# Mutating an antibody against a bacterial elongation factor-like protein

A phenylalanine on one of the target's strands sits among the loops of both antibody chains, in a site that also holds a histidine and several arginines. The target is a bacterial translation elongation factor-like protein, possibly a single domain of it, and the binder is an antibody Fv. Every structure and outcome here is computed, and none has been tested experimentally.

Target sequence: MGRVVAFFRIPVVAVIKVARGARLKTGDAIRIKGHTTDLKLTVSSLQVNHQSVPEAGPRDEVGLKVPSRARRGDRVYLPPA

Starting design: VH: EVQLVESGGGLIQPGGSLRLSCAASGLTISGEHMHWVRQAPGKGLEWVSVLDTKGKTNYADSVKGRFTISRNNSKNTLYLQMNSLRAEDTAIYYCARRSYTQLASWGQGTLVTVSS VL: DIQMTQSPSSVSASVGDRVTITCRASQGTDDELAWYQQKPGKAPQLLIYAATLLDSGVPPRFSGSGSGTDFTLTITSLQPEDFASYYCQQMDANSITTFGGGTKVEIK

Predicted starting complex, target first:
Amino acid sequence: MGRVVAFFRIPVVAVIKVARGARLKTGDAIRIKGHTTDLKLTVSSLQVNHQSVPEAGPRDEVGLKVPSRARRGDRVYLPPA
Amino acid sequence: EVQLVESGGGLIQPGGSLRLSCAASGLTISGEHMHWVRQAPGKGLEWVSVLDTKGKTNYADSVKGRFTISRNNSKNTLYLQMNSLRAEDTAIYYCARRSYTQLASWGQGTLVTVSS
Amino acid sequence: DIQMTQSPSSVSASVGDRVTITCRASQGTDDELAWYQQKPGKAPQLLIYAATLLDSGVPPRFSGSGSGTDFTLTITSLQPEDFASYYCQQMDANSITTFGGGTKVEIK
Repeated sequence: MGRVVAFFRIPVVAVIKVARGARLKTGDAIRIKGHTTDLKLTVSSLQVNHQSVPEAGPRDEVGLKVPSRARRGDRVYLPPA
Repeated sequence: EVQLVESGGGLIQPGGSLRLSCAASGLTISGEHMHWVRQAPGKGLEWVSVLDTKGKTNYADSVKGRFTISRNNSKNTLYLQMNSLRAEDTAIYYCARRSYTQLASWGQGTLVTVSS
Repeated sequence: DIQMTQSPSSVSASVGDRVTITCRASQGTDDELAWYQQKPGKAPQLLIYAATLLDSGVPPRFSGSGSGTDFTLTITSLQPEDFASYYCQQMDANSITTFGGGTKVEIK
């Protein structure tokens, strides 16, 4: 679980703050949902500190490619472990 | 860790040519949007050029037709070919890597001086 | 091309002061605005991205705010190591990049 803290329209990337106790890795199925947003995607790549990583941990700010605009405050739902 | 190291700067006369190199480690240059940015002595930052992952290029109007950005993937090295140099091209030249829509990694720069 | 108007061009301030730097874009940037710090003789370093997010290792006395065309960098409680030049930056869909004119922050 996490929430969107930024979106970049040109590369079509959302920046997600990963919640305490949560992890996110390449290949995970996630849902990003908010007032105007409902996106389902498989994580294809992750960036932490502007570097590609296979996995992001709790409290990381992680960039990920999304199919369309996400908005600040949108919530990220992860599958059960 | 990403490292970008520029080289090839020096003193050149107006009308001359020079090729700058930016050797990269900790990243694969062909997978990145790579930029050149310059800074004249005592002045601000001026964007020069970009080479994207698909080989598409763009240039500042001030250098179009004179400068060419390129890369050699096997050497993991970015280049800037500078032709028909002018005094106003005198600057420190930085290479930089795009992250999202900003330049997150920078080299330390190489000085080009164009003077008679 | 988008033009970036940055002000002031310089500021003199004392250690402990609040410093505010503004940047105005000629067109909307969708808050994809960055701030850079450049210390004398060094390459620029990313300070803030997405208008408000601090890059890794940046002290919390730095903050970014604003949206649309008007953006602000604030340093609360200026420290000796903060004497540097600061630049705002935007990038368009073709990766054409524009920097503000810069702001030099000096002690005194």

H: and L: mark the binder's heavy and light chains, each numbered sequentially. Residues without a prefix belong to the target.

In the starting model, H:Tyr100 in CDR-H3 rests against Phe8, Val13, Val15, His50 and Gly63. In CDR-L1, L:Asp30 and L:Glu32 form salt bridges to Arg9, and L:Asp30 also reaches Arg69. Each variant is made from, and compared with, the best design so far.

## L:L53Y/L:M91R

Does L:L53Y/L:M91R damage the interface? Yes, binding likely suffers badly. L:Leu53 in CDR-L2 lies against Val5, while L:Met91 in CDR-L3 grazes Ile10. A bulkier ring or a new charge may suit these hydrophobic neighbours poorly, but the variant has no reliable pose to show which.

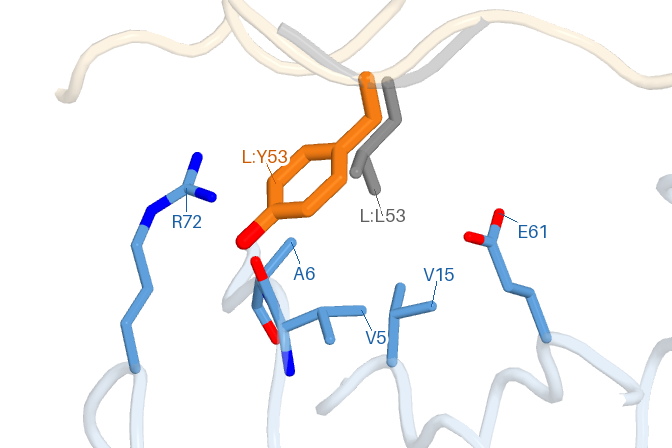
L:L53Y overlaid on the earlier pose near Val5 and Val15, with the old side chain gray, the new one orange and target residues blue. Dashes in these pictures mark polar contacts in a single prediction; the discussion ignores those that don't recur across predictions.

## H:S99D/L:A50V

Should H:S99D/L:A50V be avoided? Yes, predicted binding drops sharply, and no dependable pose emerges. H:Ser99 in CDR-H3 hydrogen-bonds to His50, and L:Ala50 in CDR-L2 sits against Phe8. Either small residue may occupy a space that tolerates little added charge or bulk.

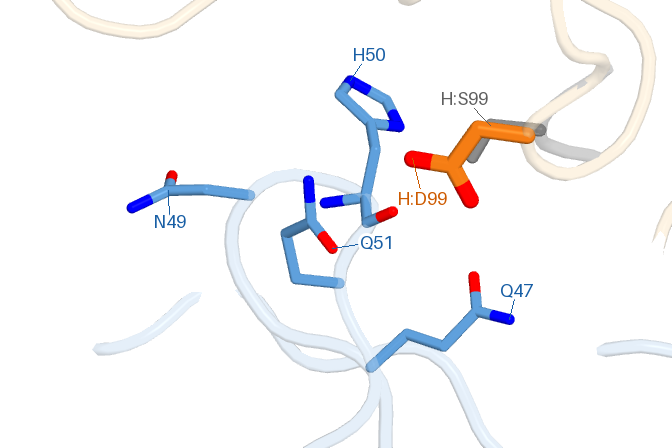
H:S99D overlaid on the earlier pose near Gln47 and His50.

## L:A93K

How would you assess the risk of L:A93K? It is low, as predicted binding is stable. Alanine and lysine alike only brush Ile10, suggesting that this CDR-L3 position is peripheral. Alanine stays.

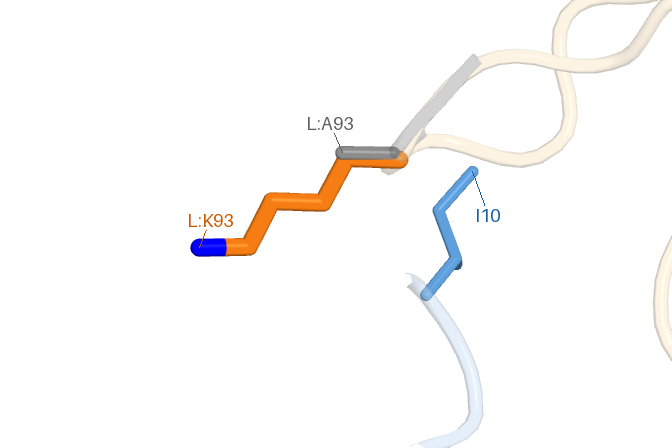
L:A93K beside Ile10.

## L:T52R

Is L:T52R likely to strengthen binding? Yes, it likely does, and it is carried forward. This CDR-L2 mutation trades a hydrogen bond to Arg72 for a positive charge near that same arginine, so the contacts do not explain the gain. Later models show the two arginines packed together, which may offset their repulsion.

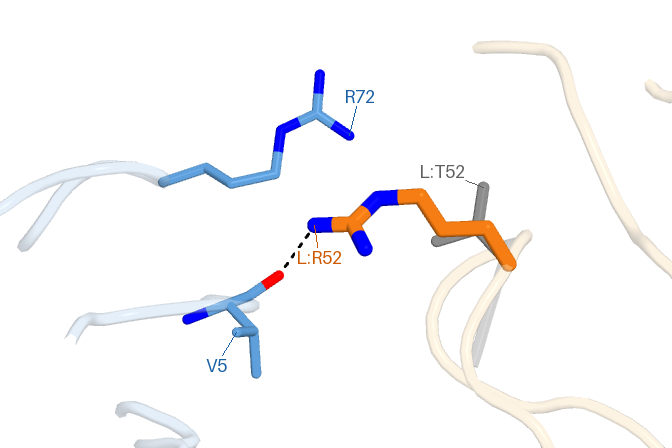
L:T52R with Val5 and Arg72.

## L:T29I/L:D31E

Does L:T29I/L:D31E harm the interface? No, it likely benefits binding, and both CDR-L1 mutations are kept. L:Ile29 just skims Arg9, as threonine did. L:Asp31 had no stable contact, whereas glutamate, one carbon longer, forms a salt bridge with Arg72. That reach is a plausible cause, though the pair is not separated.

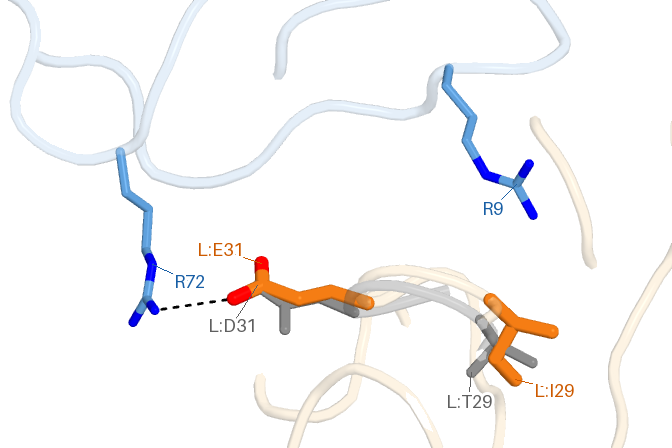
L:D31E and L:T29I with Arg9 and Arg72.

## H:R98Q

Is H:R98Q one to avoid? Here, yes: predicted binding drops. Neither side chain at this CDR-H3 position contacts the target steadily. Yet H:Tyr100 loses His50 and Gly63 and instead hydrogen-bonds to Gln47, suggesting an indirect effect on how the loop sits.

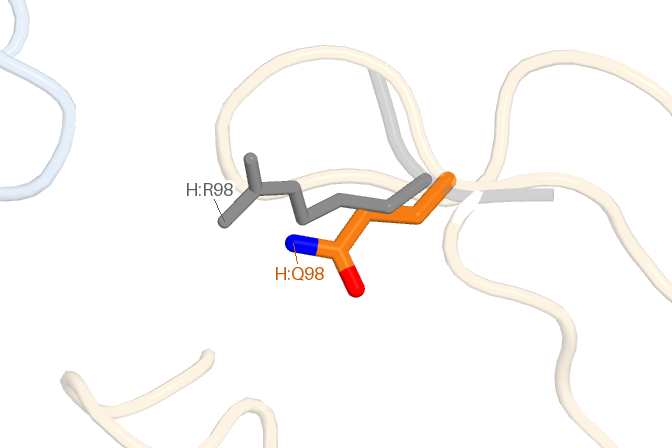
H:R98Q, with no target residue close enough to draw.

## H:Y100D/L:D30N/L:R52S/L:L54V

Would you judge H:Y100D/L:D30N/L:R52S/L:L54V damaging? It is: modelled binding suffers severely, with no trustworthy pose. The variant removes the ring lying on Phe8 and Val13, the charge paired with Arg9 and Arg69, and the arginine against Arg72. L:Leu54 in CDR-L2 only grazed Glu61. Several losses could contribute.

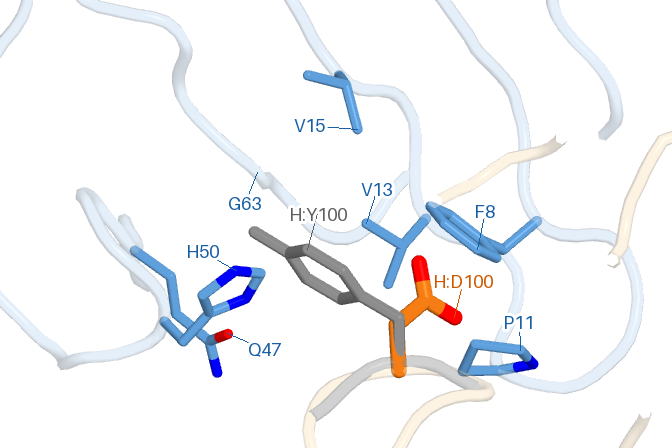
H:Y100D overlaid on the earlier pose near Phe8, Val13 and Gly63.

## H:Q102P/L:E31D

Is H:Q102P/L:E31D likely to tighten binding? No, it probably weakens it greatly. Proline packs against Phe8, which glutamine hardly touched, but it may constrain CDR-H3. The shorter L:Asp31 gives up the Arg72 salt bridge, and L:Asp30 stops packing against Arg9. Either mutation could be responsible.

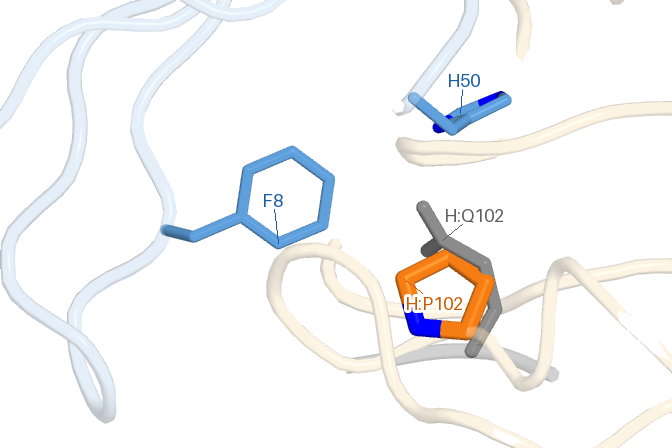
H:Q102P with Phe8 and His50.

## L:E31Y

Can you tell whether L:E31Y damages the interface? Yes, binding likely suffers heavily. Tyrosine lies against Ala6 and Arg72 and hydrogen-bonds to the Phe7 backbone. However, the Arg72 salt bridge disappears, as does the one between L:Asp30 and Arg9. The new contacts apparently cannot replace the charge pairing.

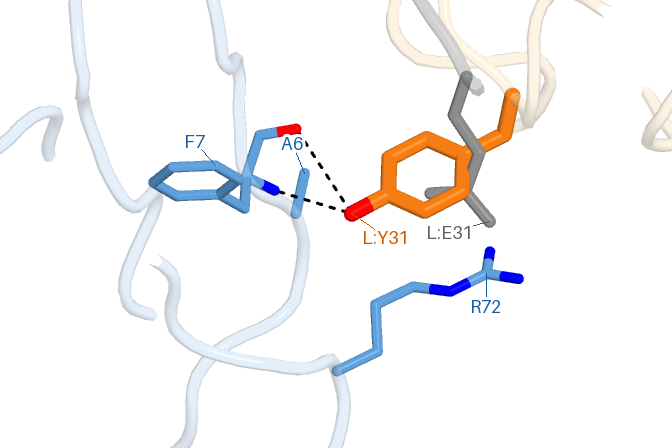
L:E31Y with Ala6, Phe7 and Arg72.

## H:Y100L/L:I29Q/L:E32H/L:Y49R

Should we steer clear of H:Y100L/L:I29Q/L:E32H/L:Y49R? Yes, predicted binding falls steeply. H:Leu100 still meets Phe8 and Val13 but loses His50 and the Gly63 hydrogen bond. L:His32 lacks the Arg9 salt bridge, and L:Gln29 makes no lasting contact. In the framework, L:Arg49 pairs with Glu61 but abandons Phe8. The blame cannot be divided.

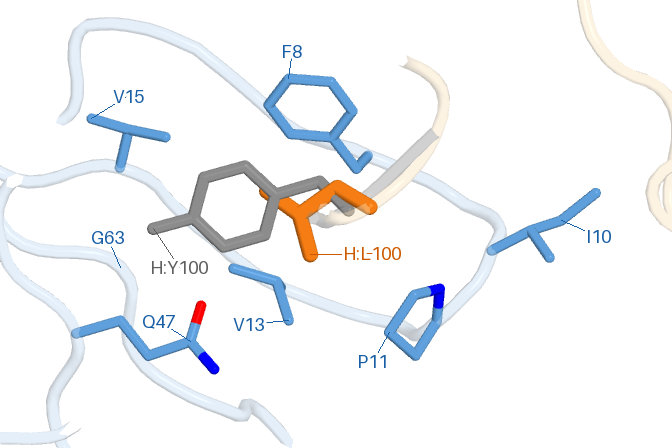
H:Y100L with Phe8, Pro11, Val13 and Gly63.

## H:R98Q/H:Q102L/L:D55Q/L:T97M

In your assessment, does H:R98Q/H:Q102L/L:D55Q/L:T97M damage binding? It doesn't. Predicted binding improves, and all four mutations are carried forward.

H:Leu102 places a hydrophobic side chain against Phe8. In CDR-L2, L:Gln55 keeps aspartate's hydrogen bond to His50 and adds one to Asn49. H:Gln98 and L:Met97 in CDR-L3, like their predecessors, make no steady contact. The new interactions are plausible contributors, but neither is isolated. Since H:R98Q was unfavorable alone, its companions either outweigh it or change its effect.

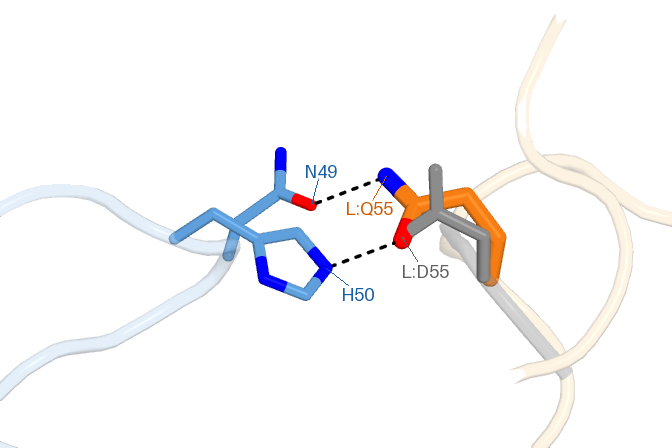
L:D55Q with Asn49 and His50.

## L:S56N

Is L:S56N likely to strengthen binding? No, it is probably neutral. Asparagine at this CDR-L2 position settles against Asn49, which serine only brushed, but the added contact seems to matter little. Serine stays.

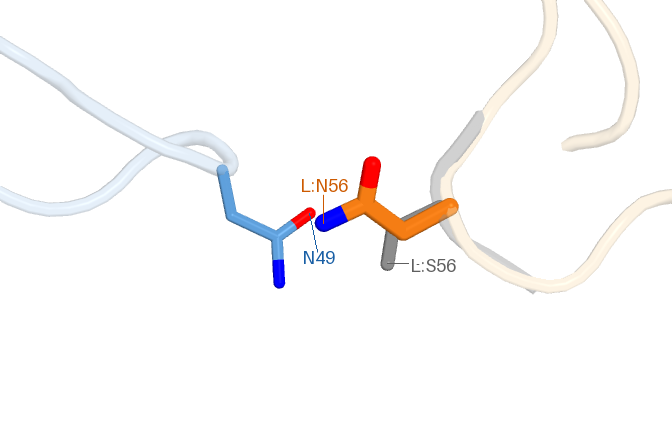
L:S56N beside Asn49.

## H:D52S/L:A93E

Does H:D52S/L:A93E hurt the interface? No, binding likely holds, though neither mutation is kept. The CDR-H2 position has no stable target contact before or after. L:Glu93 packs against Ile10 and pairs with Arg9, perhaps redundantly, because that arginine already has acidic partners.

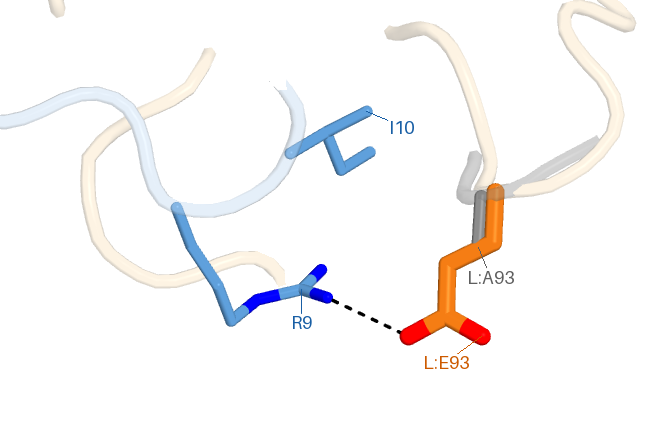
L:A93E with Arg9 and Ile10.

## H:S99H/L:E32D

Should H:S99H/L:E32D be avoided? Yes, predicted binding drops a long way. H:His99 bonds to both Gln47 and His50, but H:Tyr100 loses its contact with His50. L:Asp32 keeps the Arg9 salt bridge while losing hydrogen bonds to the Arg9 and Ile10 backbone. Crowding in CDR-H3, the acid's shorter reach, or both may be the cause.

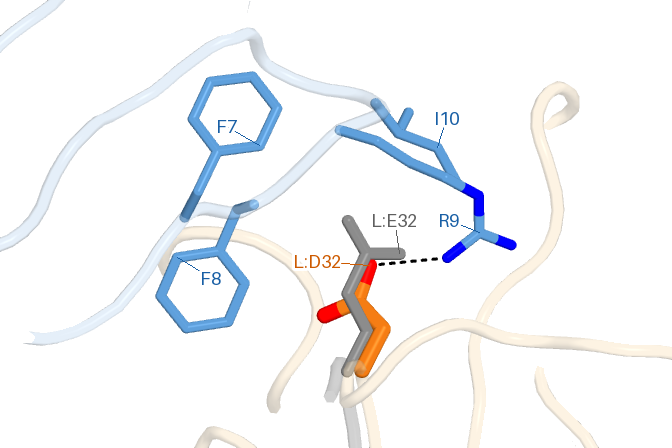
L:E32D with Phe8, Arg9 and Ile10.

## H:S99E/H:Y100D/L:D30Y/L:L53F

Would you rate H:S99E/H:Y100D/L:D30Y/L:L53F as harmful? It is: computed binding suffers greatly, and the pose is uncertain. Acids replace the serine on His50 and the ring on Phe8. Aromatics replace the acid between Arg9 and Arg69 and the leucine on Val5. Acids may be misplaced on this largely uncharged patch, but no mutation is tested alone.

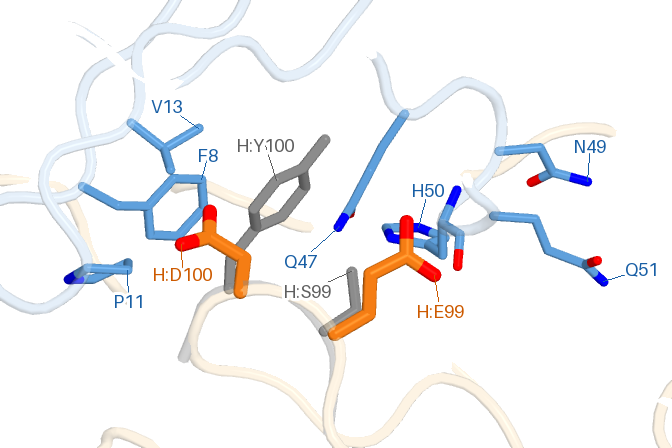
H:Y100D and H:S99E overlaid on the earlier pose near Phe8, Val13 and His50.

## H:Y100R/L:R52E

Is H:Y100R/L:R52E likely to improve binding? No, it probably weakens it drastically. Glutamate might seem a natural partner for Arg72, but there is no credible pose to show such a pairing. Both the arginine packing and the tyrosine's fit against Phe8 and Val13 are given up, and either could matter.

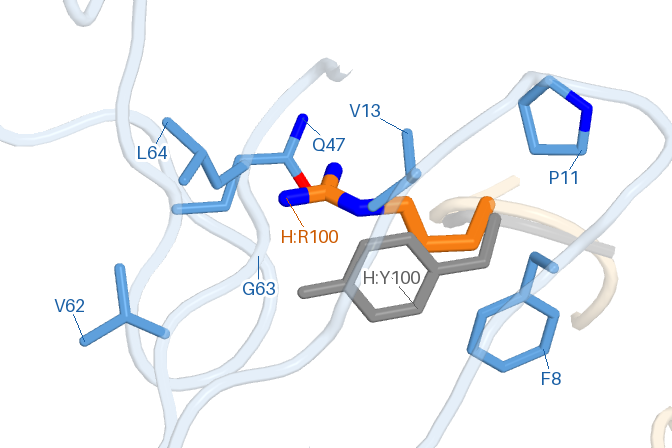
H:Y100R overlaid on the earlier pose near Phe8, Val13 and Gly63.

## L:E32Q/L:L53I/L:Q55S/L:D92F

Does L:E32Q/L:L53I/L:Q55S/L:D92F damage the interface? Yes, binding likely suffers badly. L:Gln32 cannot form the Arg9 salt bridge, and L:Ser55 no longer bonds to Asn49 or His50. L:Ile53 retains Val5, and L:Phe92 in CDR-L3 gains contact with Arg9, but H:Leu102 and L:Tyr49 both leave Phe8. The losses probably add up.

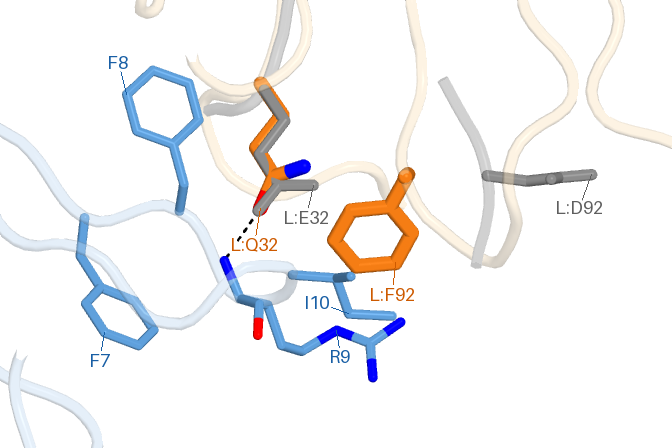
L:E32Q and L:D92F with Phe8, Arg9 and Ile10.

## L:I29Q/L:E31Q

Is L:I29Q/L:E31Q best avoided? Yes, predicted binding drops. L:Gln29 gains a hydrogen bond to Arg9, but L:Gln31 scarcely reaches Arg72, and L:Glu32 loses its bond to the Ile10 backbone. Glutamine has glutamate's length without its charge, which suggests that length alone is insufficient.

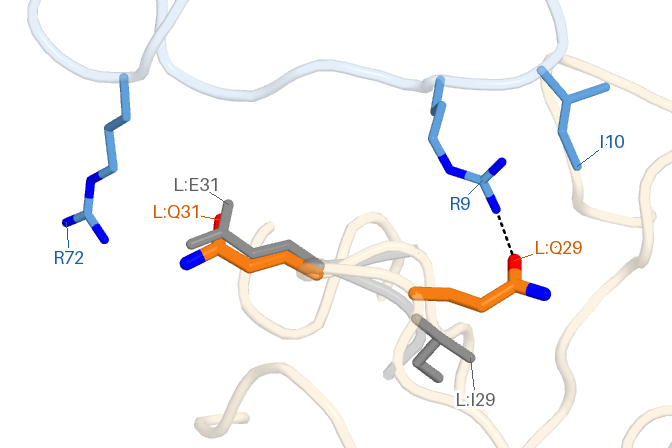
L:I29Q and L:E31Q with Arg9, Ile10 and Arg72.

## The resulting design

The best design overall carries H:R98Q/H:Q102L and L:T29I/L:D31E/L:T52R/L:D55Q/L:T97M. It is predicted to bind far better than the start, with a confidently modelled interface.

Final sequence: VH: EVQLVESGGGLIQPGGSLRLSCAASGLTISGEHMHWVRQAPGKGLEWVSVLDTKGKTNYADSVKGRFTISRNNSKNTLYLQMNSLRAEDTAIYYCARQSYTLLASWGQGTLVTVSS VL: DIQMTQSPSSVSASVGDRVTITCRASQGIDEELAWYQQKPGKAPQLLIYAARLLQSGVPPRFSGSGSGTDFTLTITSLQPEDFASYYCQQMDANSIMTFGGGTKVEIK

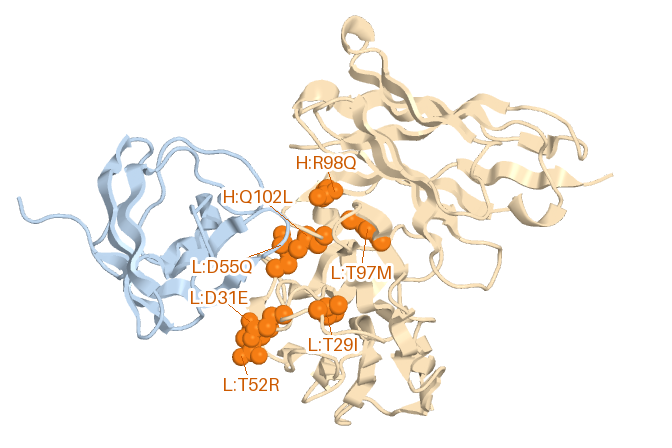
The final complex, with the target pale blue, the binder pale orange and side chains that differ from the start as orange spheres.

## What this target wants

Around Phe8, the predictions favor aromatic and hydrophobic side chains: H:Tyr100, H:Leu102, L:Tyr49 and a small L:Ala50, with L:Leu53 on nearby Val5. H:Tyr100 also covers Val13 and bonds to the Gly63 backbone. Every variant replacing it fares far worse, though always alongside other mutations.

Facing the arginines, they favor acids with the right reach: L:Asp30 for Arg9 and Arg69, L:Glu31 for Arg72, and L:Glu32 for Arg9 and the adjoining backbone. L:Arg52 is the exception, preferred over threonine despite its charge. At His50, they favor hydrogen bonds from a compact H:Ser99 and from L:Gln55, which also reaches Asn49.

The predictions argue against charge at H:Tyr100, enlarging H:Ser99, and shortening or neutralizing the CDR-L1 acids, although most of this evidence comes from combined mutations. Extra contacts at L:Ser56 or L:Ala93 bring no evident benefit.